# Side-Chain Replacements in a Minibinder Against FlgB

Target, the flagellar basal body rod protein FlgB from Planctomycetaceae: MLPFPSHIDQVSTLAQVAELRHRVISHNLANVNTPNYQRLDLAFEEDFLKAVRRGSDHRVVQPEIIEEEDFPVGLDGNNVDLDREVGQLQRNSLLFQTYSQILSAHLDSMRRAMQG

Starting binder, 69 residues: SREEFERIIDRTLRRVRRIRREGGTDEEAIEVLMDALEELARRGLVRDKREAERILRLMEEIDSLFASR

The predicted pose of the binder on its target:
Amino acid sequence: MLPFPSHIDQVSTLAQVAELRHRVISHNLANVNTPNYQRLDLAFEEDFLKAVRRGSDHRVVQPEIIEEEDFPVGLDGNNVDLDREVGQLQRNSLLFQTYSQILSAHLDSMRRAMQG
Amino acid sequence: SREEFERIIDRTLRRVRRIRREGGTDEEAIEVLMDALEELARRGLVRDKREAERILRLMEEIDSLFASR
């Protein structure tokens, strides 16, 4: 049994982070008209890559939800940019779809090996 | 397009093989792989099971390169 994380474990973690990022972006969108709301961001930092490369299988990426300190552009003190959030949601959806397709193909391959 | 997908796969393999040949680490190969996956996703090049299965084979090929040493 190899002590190193498999590449499929890396994809699984990326899918989980993409799912969490979807929730963060959705929260920002739900608050696009909330006075004084400061948009949230998900810090998916190099710490994920370092942990994975070092074989820290038991350590899920610890995403860090932070408040972005952009200057407010609206009169209500809200710093959410609707077009930016929608663009990020679309990009994040493509990432999640890709990782999910890879994971699905892996599960199909494993299922075939167990049955045959 | 499928040609773009294959170019990125081939480029990724060439880079990983160079890393292995030059005494590089599995960590360096993983970074190259993850960058390629992000590019493929961002450009919408993984559209069905064929591309996903090819990516799985790429991942297995990379594992083999570093597991034999």

The site was mostly helical and drew on three parts of FlgB: the region around His7 and Gln10, a patch around Arg53, and a stretch running through Leu95, Ile102 and Asp108. The binder faced them with its second and third helices and the loop between the two. All structures and effects on binding were computed, and none was tested by experiment.

Each mutant was compared with the parent sequence, meaning the best design up to that point.

## The nonpolar face of helices 2 and 3

The first mutant had alanine in place of Leu37, and predicted binding fell sharply. In helix 2, the leucine had rested against the target's Ile102, whereas the mutant could not be placed reliably on FlgB. Cutting the side chain back to a methyl group probably left a hydrophobic space unfilled.

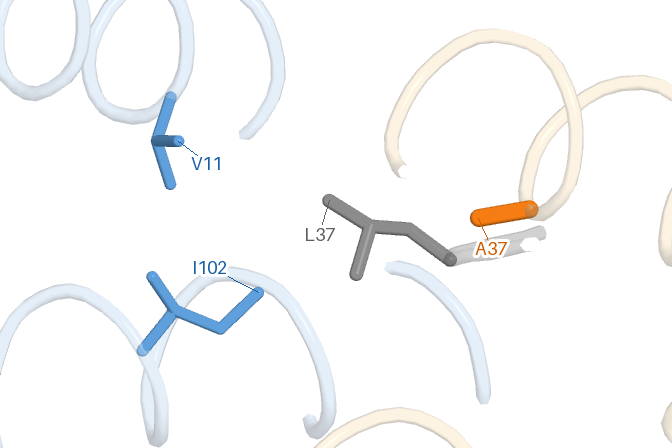
Alanine (orange, new side chain) in place of Leu37 (gray, old side chain), with Val11 and Ile102 (blue, target residues). These views use one predicted model apiece and draw its polar contacts as dashes; only those that persist from model to model count as bonds in the text.

Phenylalanine in place of Leu56, together with leucine in place of Met59, reduced predicted affinity. From helix 3, Leu56 had met the target's Ala105 and His106, and Met59 its His7 and Ile8. The mutant's binding mode was uncertain. Both replacements were nonpolar, which suggested a problem of shape, though this pair alone could not show where.

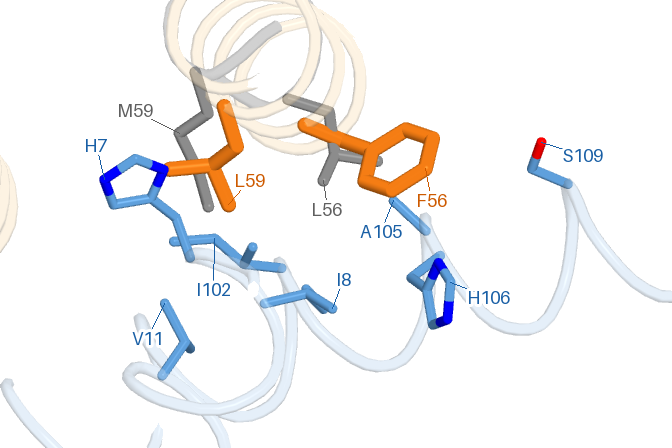
Phenylalanine at 56 and leucine at 59, with target His7, Ile8, Ala105 and His106.

With phenylalanine in place of Glu27 and leucine in place of Met34, the design was predicted to bind far more loosely than the parent sequence. These helix 2 residues had lain against the target's Arg53 and Gln10, respectively. No dependable arrangement emerged, and the loss could not be assigned to either replacement.

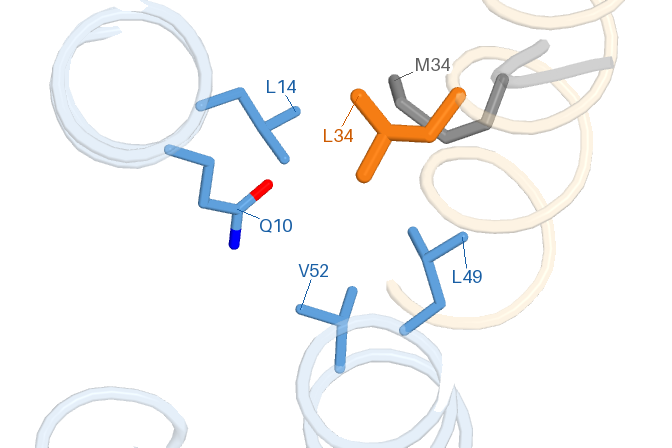
Leucine in place of Met34, with target Gln10, Leu14, Leu49 and Val52.

Phenylalanine in place of Leu56 was then examined alone, and modeled binding dropped steeply. Again the complex was poorly defined. The rigid ring was probably too bulky for the space leucine had occupied beside the target's Ala105 and His106. The contacts did not reveal why the earlier double mutant had suffered less.

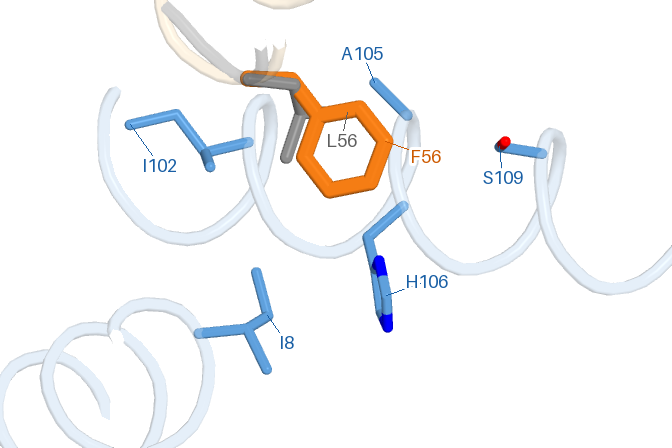
Phenylalanine in place of Leu56, overlaid on the earlier design's pose, with target Ile102, Ala105 and His106.

## The beginning of helix 2

Proline in place of Glu27 enhanced predicted affinity, and this mutant became the parent sequence. Where glutamate had leaned on the target's Arg53, proline met Val52. Proline disrupts the middle of a helix but is well accommodated in the first turn, where it may have stiffened the backbone while offering a compact nonpolar surface. The gain came even though the binder's Lys49 moved near the similarly charged Arg112 of FlgB.

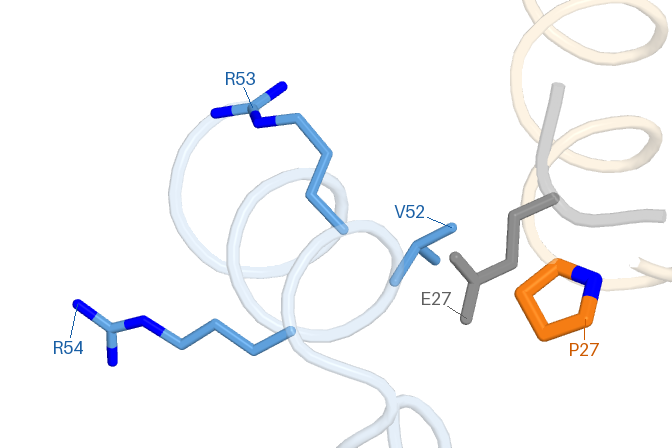
Proline in place of Glu27, with target Val52, Arg53 and Arg54.

Serine in place of Ile30 gave a binder predicted to be tighter than the parent sequence, and it too was carried forward. Isoleucine had pressed against the target's His7, while serine formed a hydrogen bond to its Gln10. The binder's Asp26 and Pro27 also gained contact with FlgB's Phe4, and Met34 with His7. A small polar residue apparently suited these polar neighbors and may have let the surrounding surfaces settle together.

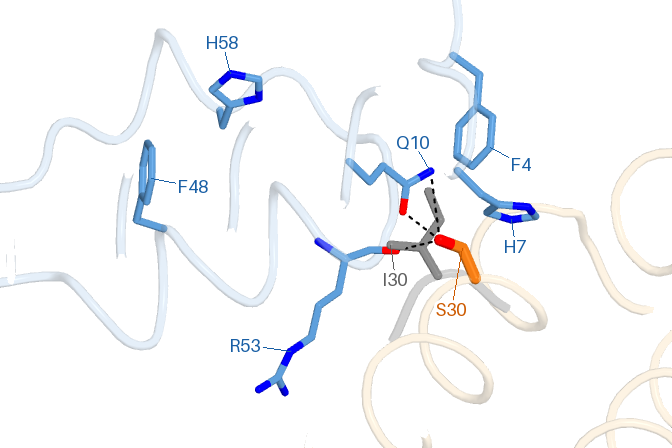
Serine in place of Ile30, with target Phe4, His7, Gln10 and Arg53.

## Facing the target helix from Leu95 to Ile102

With lysine in place of Glu38, predicted binding stayed about level, and the parent sequence was kept. Both helix 2 side chains lay against the target's Leu95, and the binder's Pro27 regained contact with FlgB's Val52. Since reversing the charge mattered little, position 38 probably contributed through the hydrocarbon portion of its side chain.

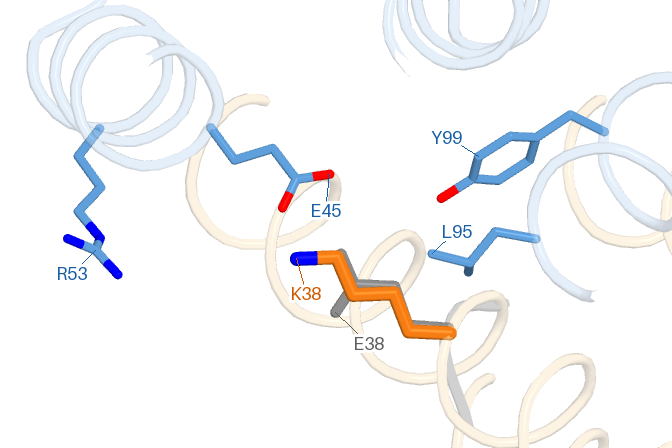
Lysine in place of Glu38, with target Glu45, Arg53, Leu95 and Tyr99.

Valine in place of Ala41, combined with glutamine in place of Met59, greatly reduced predicted affinity. Ala41 of helix 2 had fitted against the target's Leu95 and Thr98, and Met59 against His7, Ile8, Val11 and Ile102. The mutant had no well-supported position on the target. Valine may have crowded a close fit, or glutamine may have brought a polar amide into largely nonpolar surroundings, but the effects were not separated.

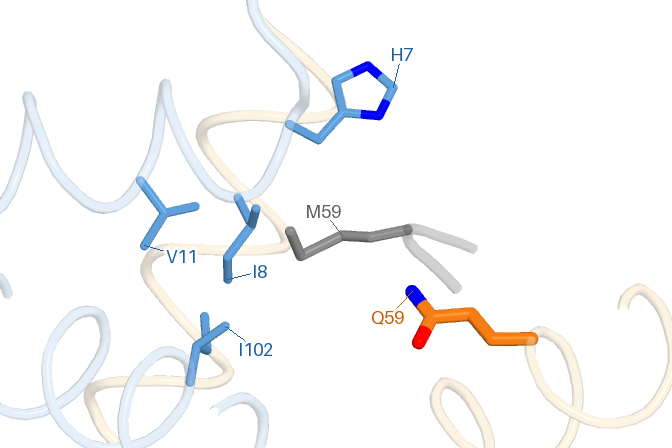
Glutamine in place of Met59, overlaid on the earlier design's pose, with target His7, Ile8, Val11 and Ile102.

A mutant with isoleucine in place of Leu37 was expected to bind about as tightly as the parent sequence, and was set aside. Isoleucine preserved the contact with the target's Ile102 and also reached Tyr99. Taken with the alanine mutant, this suggested that position 37 needed hydrophobic volume more than a particular branching pattern.

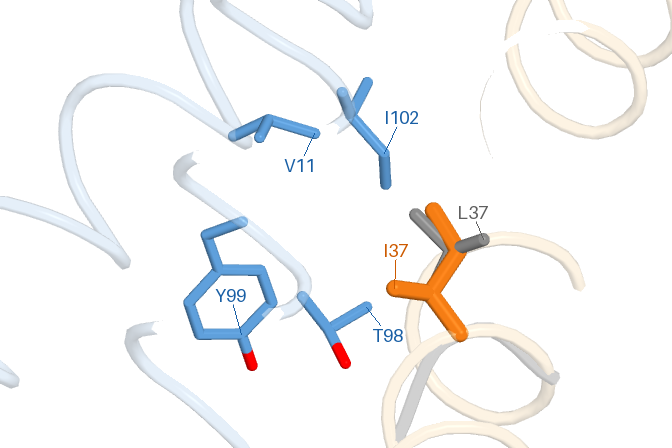
Isoleucine in place of Leu37, with target Val11, Thr98, Tyr99 and Ile102.

When asparagine stood in place of Ala52, modeled binding scarcely moved, so alanine stayed. Either residue reached from helix 3 to the target's Gln101. Elsewhere, the binder's Ser30 and Glu31 met FlgB's Arg54, the glutamate through a salt bridge, while the binder's Lys49 lost its salt bridge to Asp108. These changes may have offset one another.

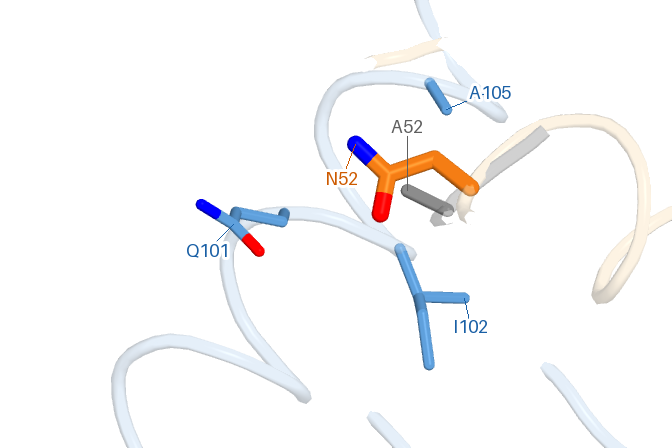
Asparagine in place of Ala52, with target Gln101, Ile102 and Ala105.

Leucine in place of Val46 was essentially neutral for predicted affinity and was not retained. This loop position exchanged contact with the target's Thr98 for contact with Gln101 and Ile102. The longer side chain seemed to trade one surface for another.

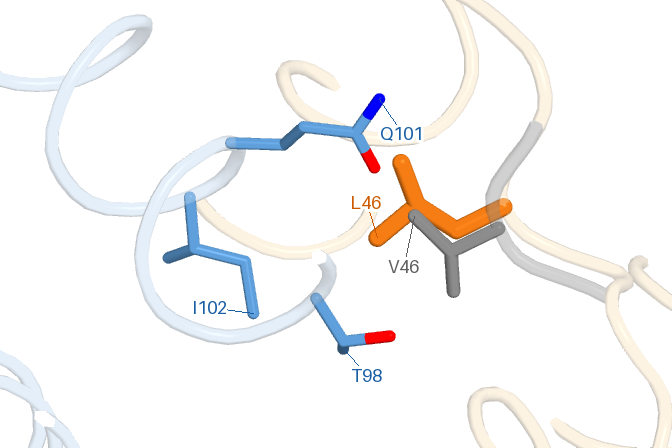
Leucine in place of Val46, with target Thr98, Gln101 and Ile102.

## The rim of the interface

Tyrosine in place of Asp26 and leucine in place of Arg42, at opposite ends of helix 2, produced a tighter predicted binder, which became the parent sequence. Tyrosine kept aspartate's contact with the target's Phe4, added one with His7, and hydrogen-bonded to that histidine's side chain and backbone. Arg42 had sat beside another positive residue, FlgB's Arg91. Leucine removed that pairing and lay against Arg91, Leu94 and Leu95, while the binder's Glu38 gained a salt bridge to Arg91. Either replacement, or both, could have supplied the gain.

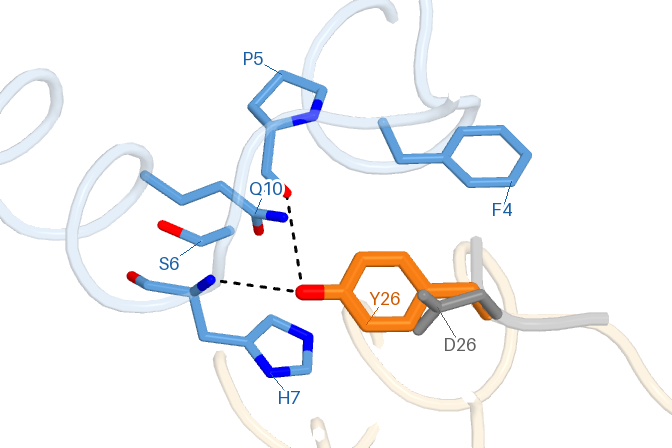
Tyrosine in place of Asp26, with target Phe4, His7 and Gln10.

With leucine in place of Arg47, predicted binding held steady, and arginine was kept. This loop residue had only grazed the target's Gln101. The mutant hydrogen-bonded to Gln101 through its backbone, an interaction requiring no particular side chain. The binder's Ser30 met FlgB's Phe4 but lost its hydrogen bond to Gln10, and the binder's Asp63 lost one to His7.

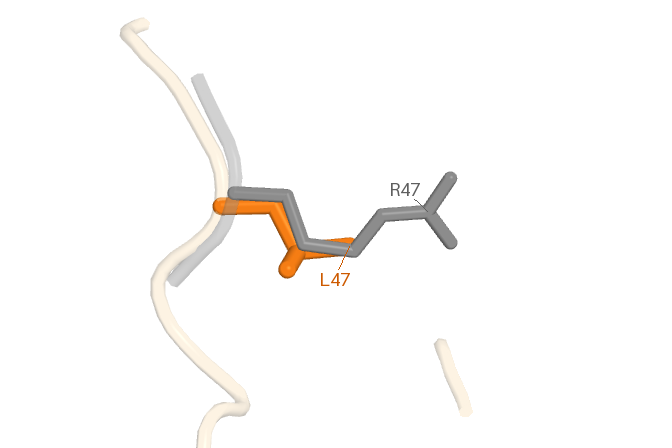
Leucine in place of Arg47, with no target residue near enough to be drawn.

Alanine in place of Val46 had little effect on computed affinity and was not adopted. It still touched the target's Thr98, and the backbone of the binder's Arg47 gained a hydrogen bond to Gln101. With alanine, valine and leucine all tolerated, this loop position appeared undemanding about size.

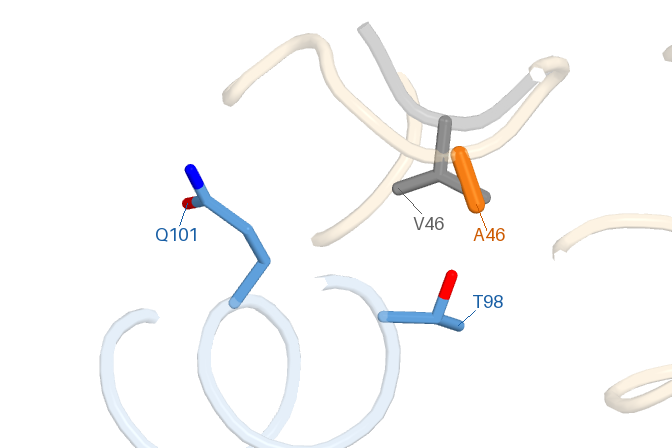
Alanine in place of Val46, with target Thr98 and Gln101.

Serine in place of Asp35 gave a design predicted to bind about as well as the parent sequence, which remained unchanged. This helix 2 position lost its salt bridge to the target's Arg53 and made no lasting contact instead. The binder's Arg47 gained the backbone hydrogen bond to Gln101, while Ser30 and Asp63 lost their bonds to FlgB. The salt bridge seemed dispensable, perhaps because the binder's Glu31 could also pair with Arg53.

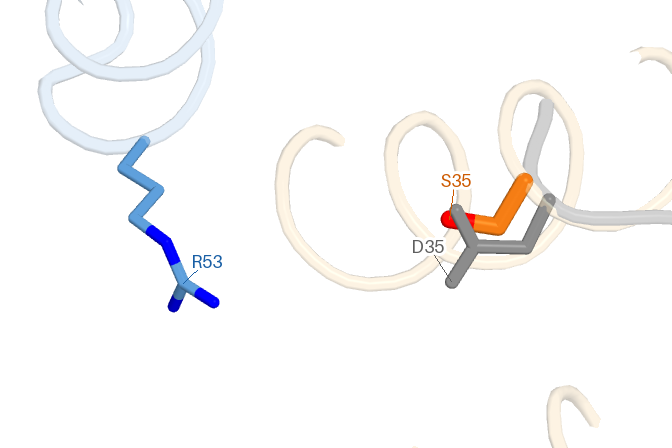
Serine in place of Asp35, with target Arg53.

With proline in place of Tyr26, modeled binding was much the same, and tyrosine stayed. Proline made no persistent contact with FlgB, giving up the tyrosine's interactions with Phe4 and His7, and the binder's Ser30 lost its bond to the target's Gln10. Tyrosine's contacts were therefore probably worth less than they appeared. This pointed toward Leu42 as a source of the earlier gain, without establishing it.

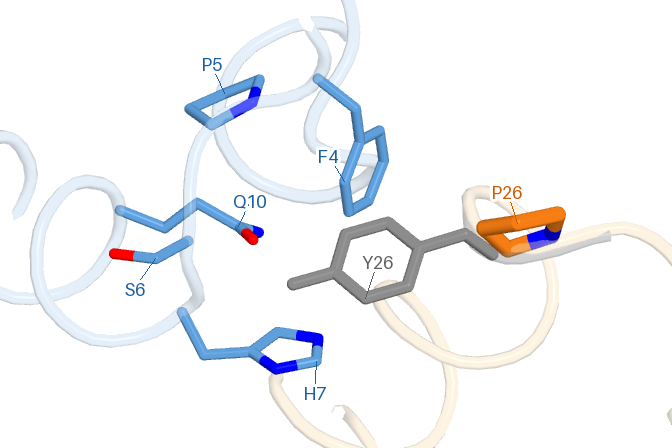
Proline in place of Tyr26, with target Phe4, His7 and Gln10.

Leucine in place of Ser68 left predicted affinity nearly unaltered and was not carried forward. Serine, in the binder's tail, had lacked a consistent partner, whereas leucine reached the target's Leu2. A contact between two potentially mobile chain ends may have offered little stabilization.

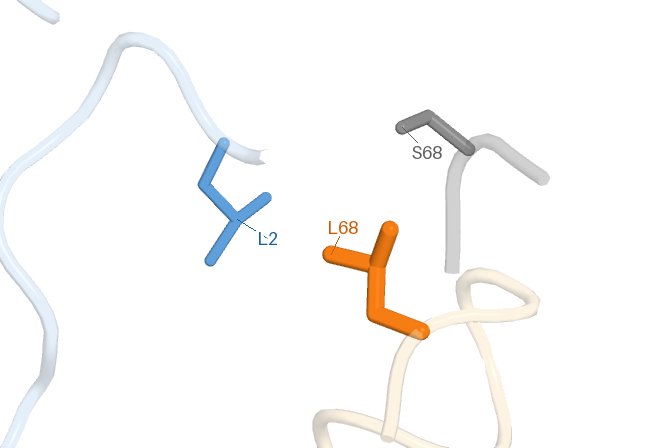
Leucine in place of Ser68, with target Leu2 and the old binder overlaid on the new pose.

The mutant with methionine in place of Arg47 was expected to bind about as tightly as the parent sequence, and was likewise set aside. Like arginine, methionine only brushed the target's Gln101. The binder's Ser30 and Asp63 again lost their hydrogen bonds to FlgB's Gln10 and His7, suggesting that neither those bonds nor the charge at 47 was essential.

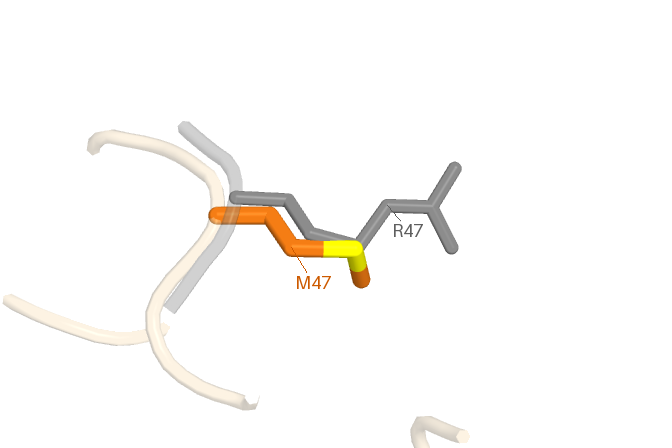
Methionine in place of Arg47, with no target residue near enough to be drawn.

With histidine in place of Tyr26, predicted binding rose, and the replacement was kept. Histidine only skimmed the target's His7, without tyrosine's hydrogen bonds or contact with Phe4. The binder's Pro27 moved from FlgB's Phe4 to Arg53 and Gly55, and Val46 gained contact with Gln101. The binder's Ser30 lost its bond to Gln10, and Met34 its contact with Val11. A resettling of helix 2 may have helped, but the contacts did not clearly explain why histidine outperformed both tyrosine and proline.

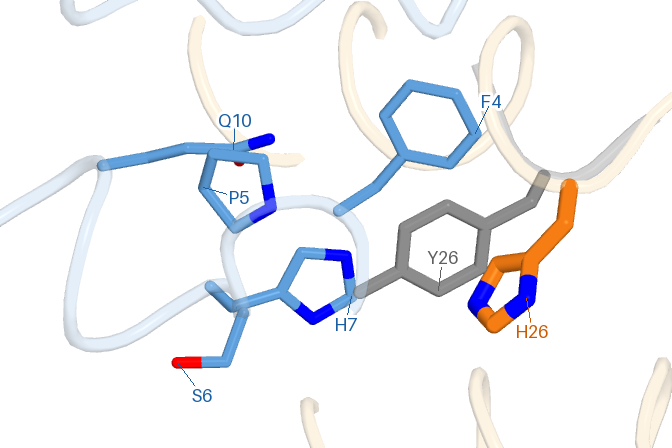
Histidine in place of Tyr26, with target Phe4, His7 and Gln10.

## The interface as a whole

This last mutant was the best design, carrying His26, Pro27, Ser30 and Leu42. Its modeled interface was well defined, and it was predicted to bind far better than the starting binder.

Final binder: SREEFERIIDRTLRRVRRIRREGGTHPEASEVLMDALEELALRGLVRDKREAERILRLMEEIDSLFASR

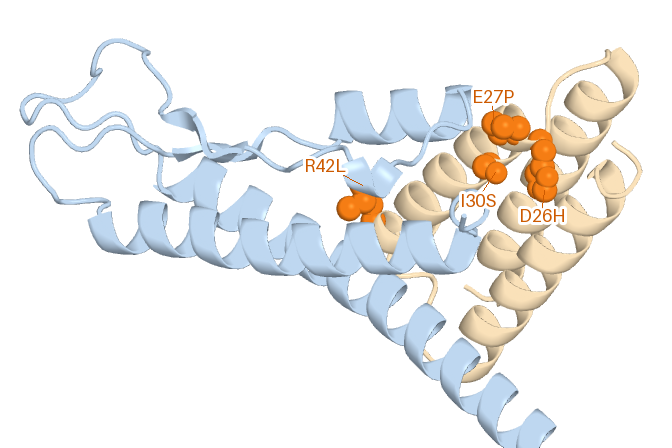
The final complex, with FlgB in pale blue, the binder in pale orange and side chains that differ from the start as orange spheres.

The predictions favored a closely fitted aliphatic center: leucine or isoleucine at binder position 37 against the target's Ile102, and leucine at 56 against Ala105 and His106. They also supported keeping the binder's Met34, Ala41 and Met59, although these were changed only in double mutants.

At the beginning of helix 2, the models preferred histidine at 26, proline at 27 against the target's Arg53 to Gly55, and a small polar serine at 30, which ended up hydrogen-bonded to the target's His7. At the other end, they were consistent with leucine at 42 against FlgB's Arg91 and Leu95, though it was never tested alone. Binder positions 35, 38, 46, 47, 52 and 68 tolerated the alternatives tried.

The predictions argued most clearly against shrinking position 37 to alanine or placing phenylalanine at 56. They also gave little reason to pursue extra contacts at the rim for their own sake, since these often came and went with little change in computed binding.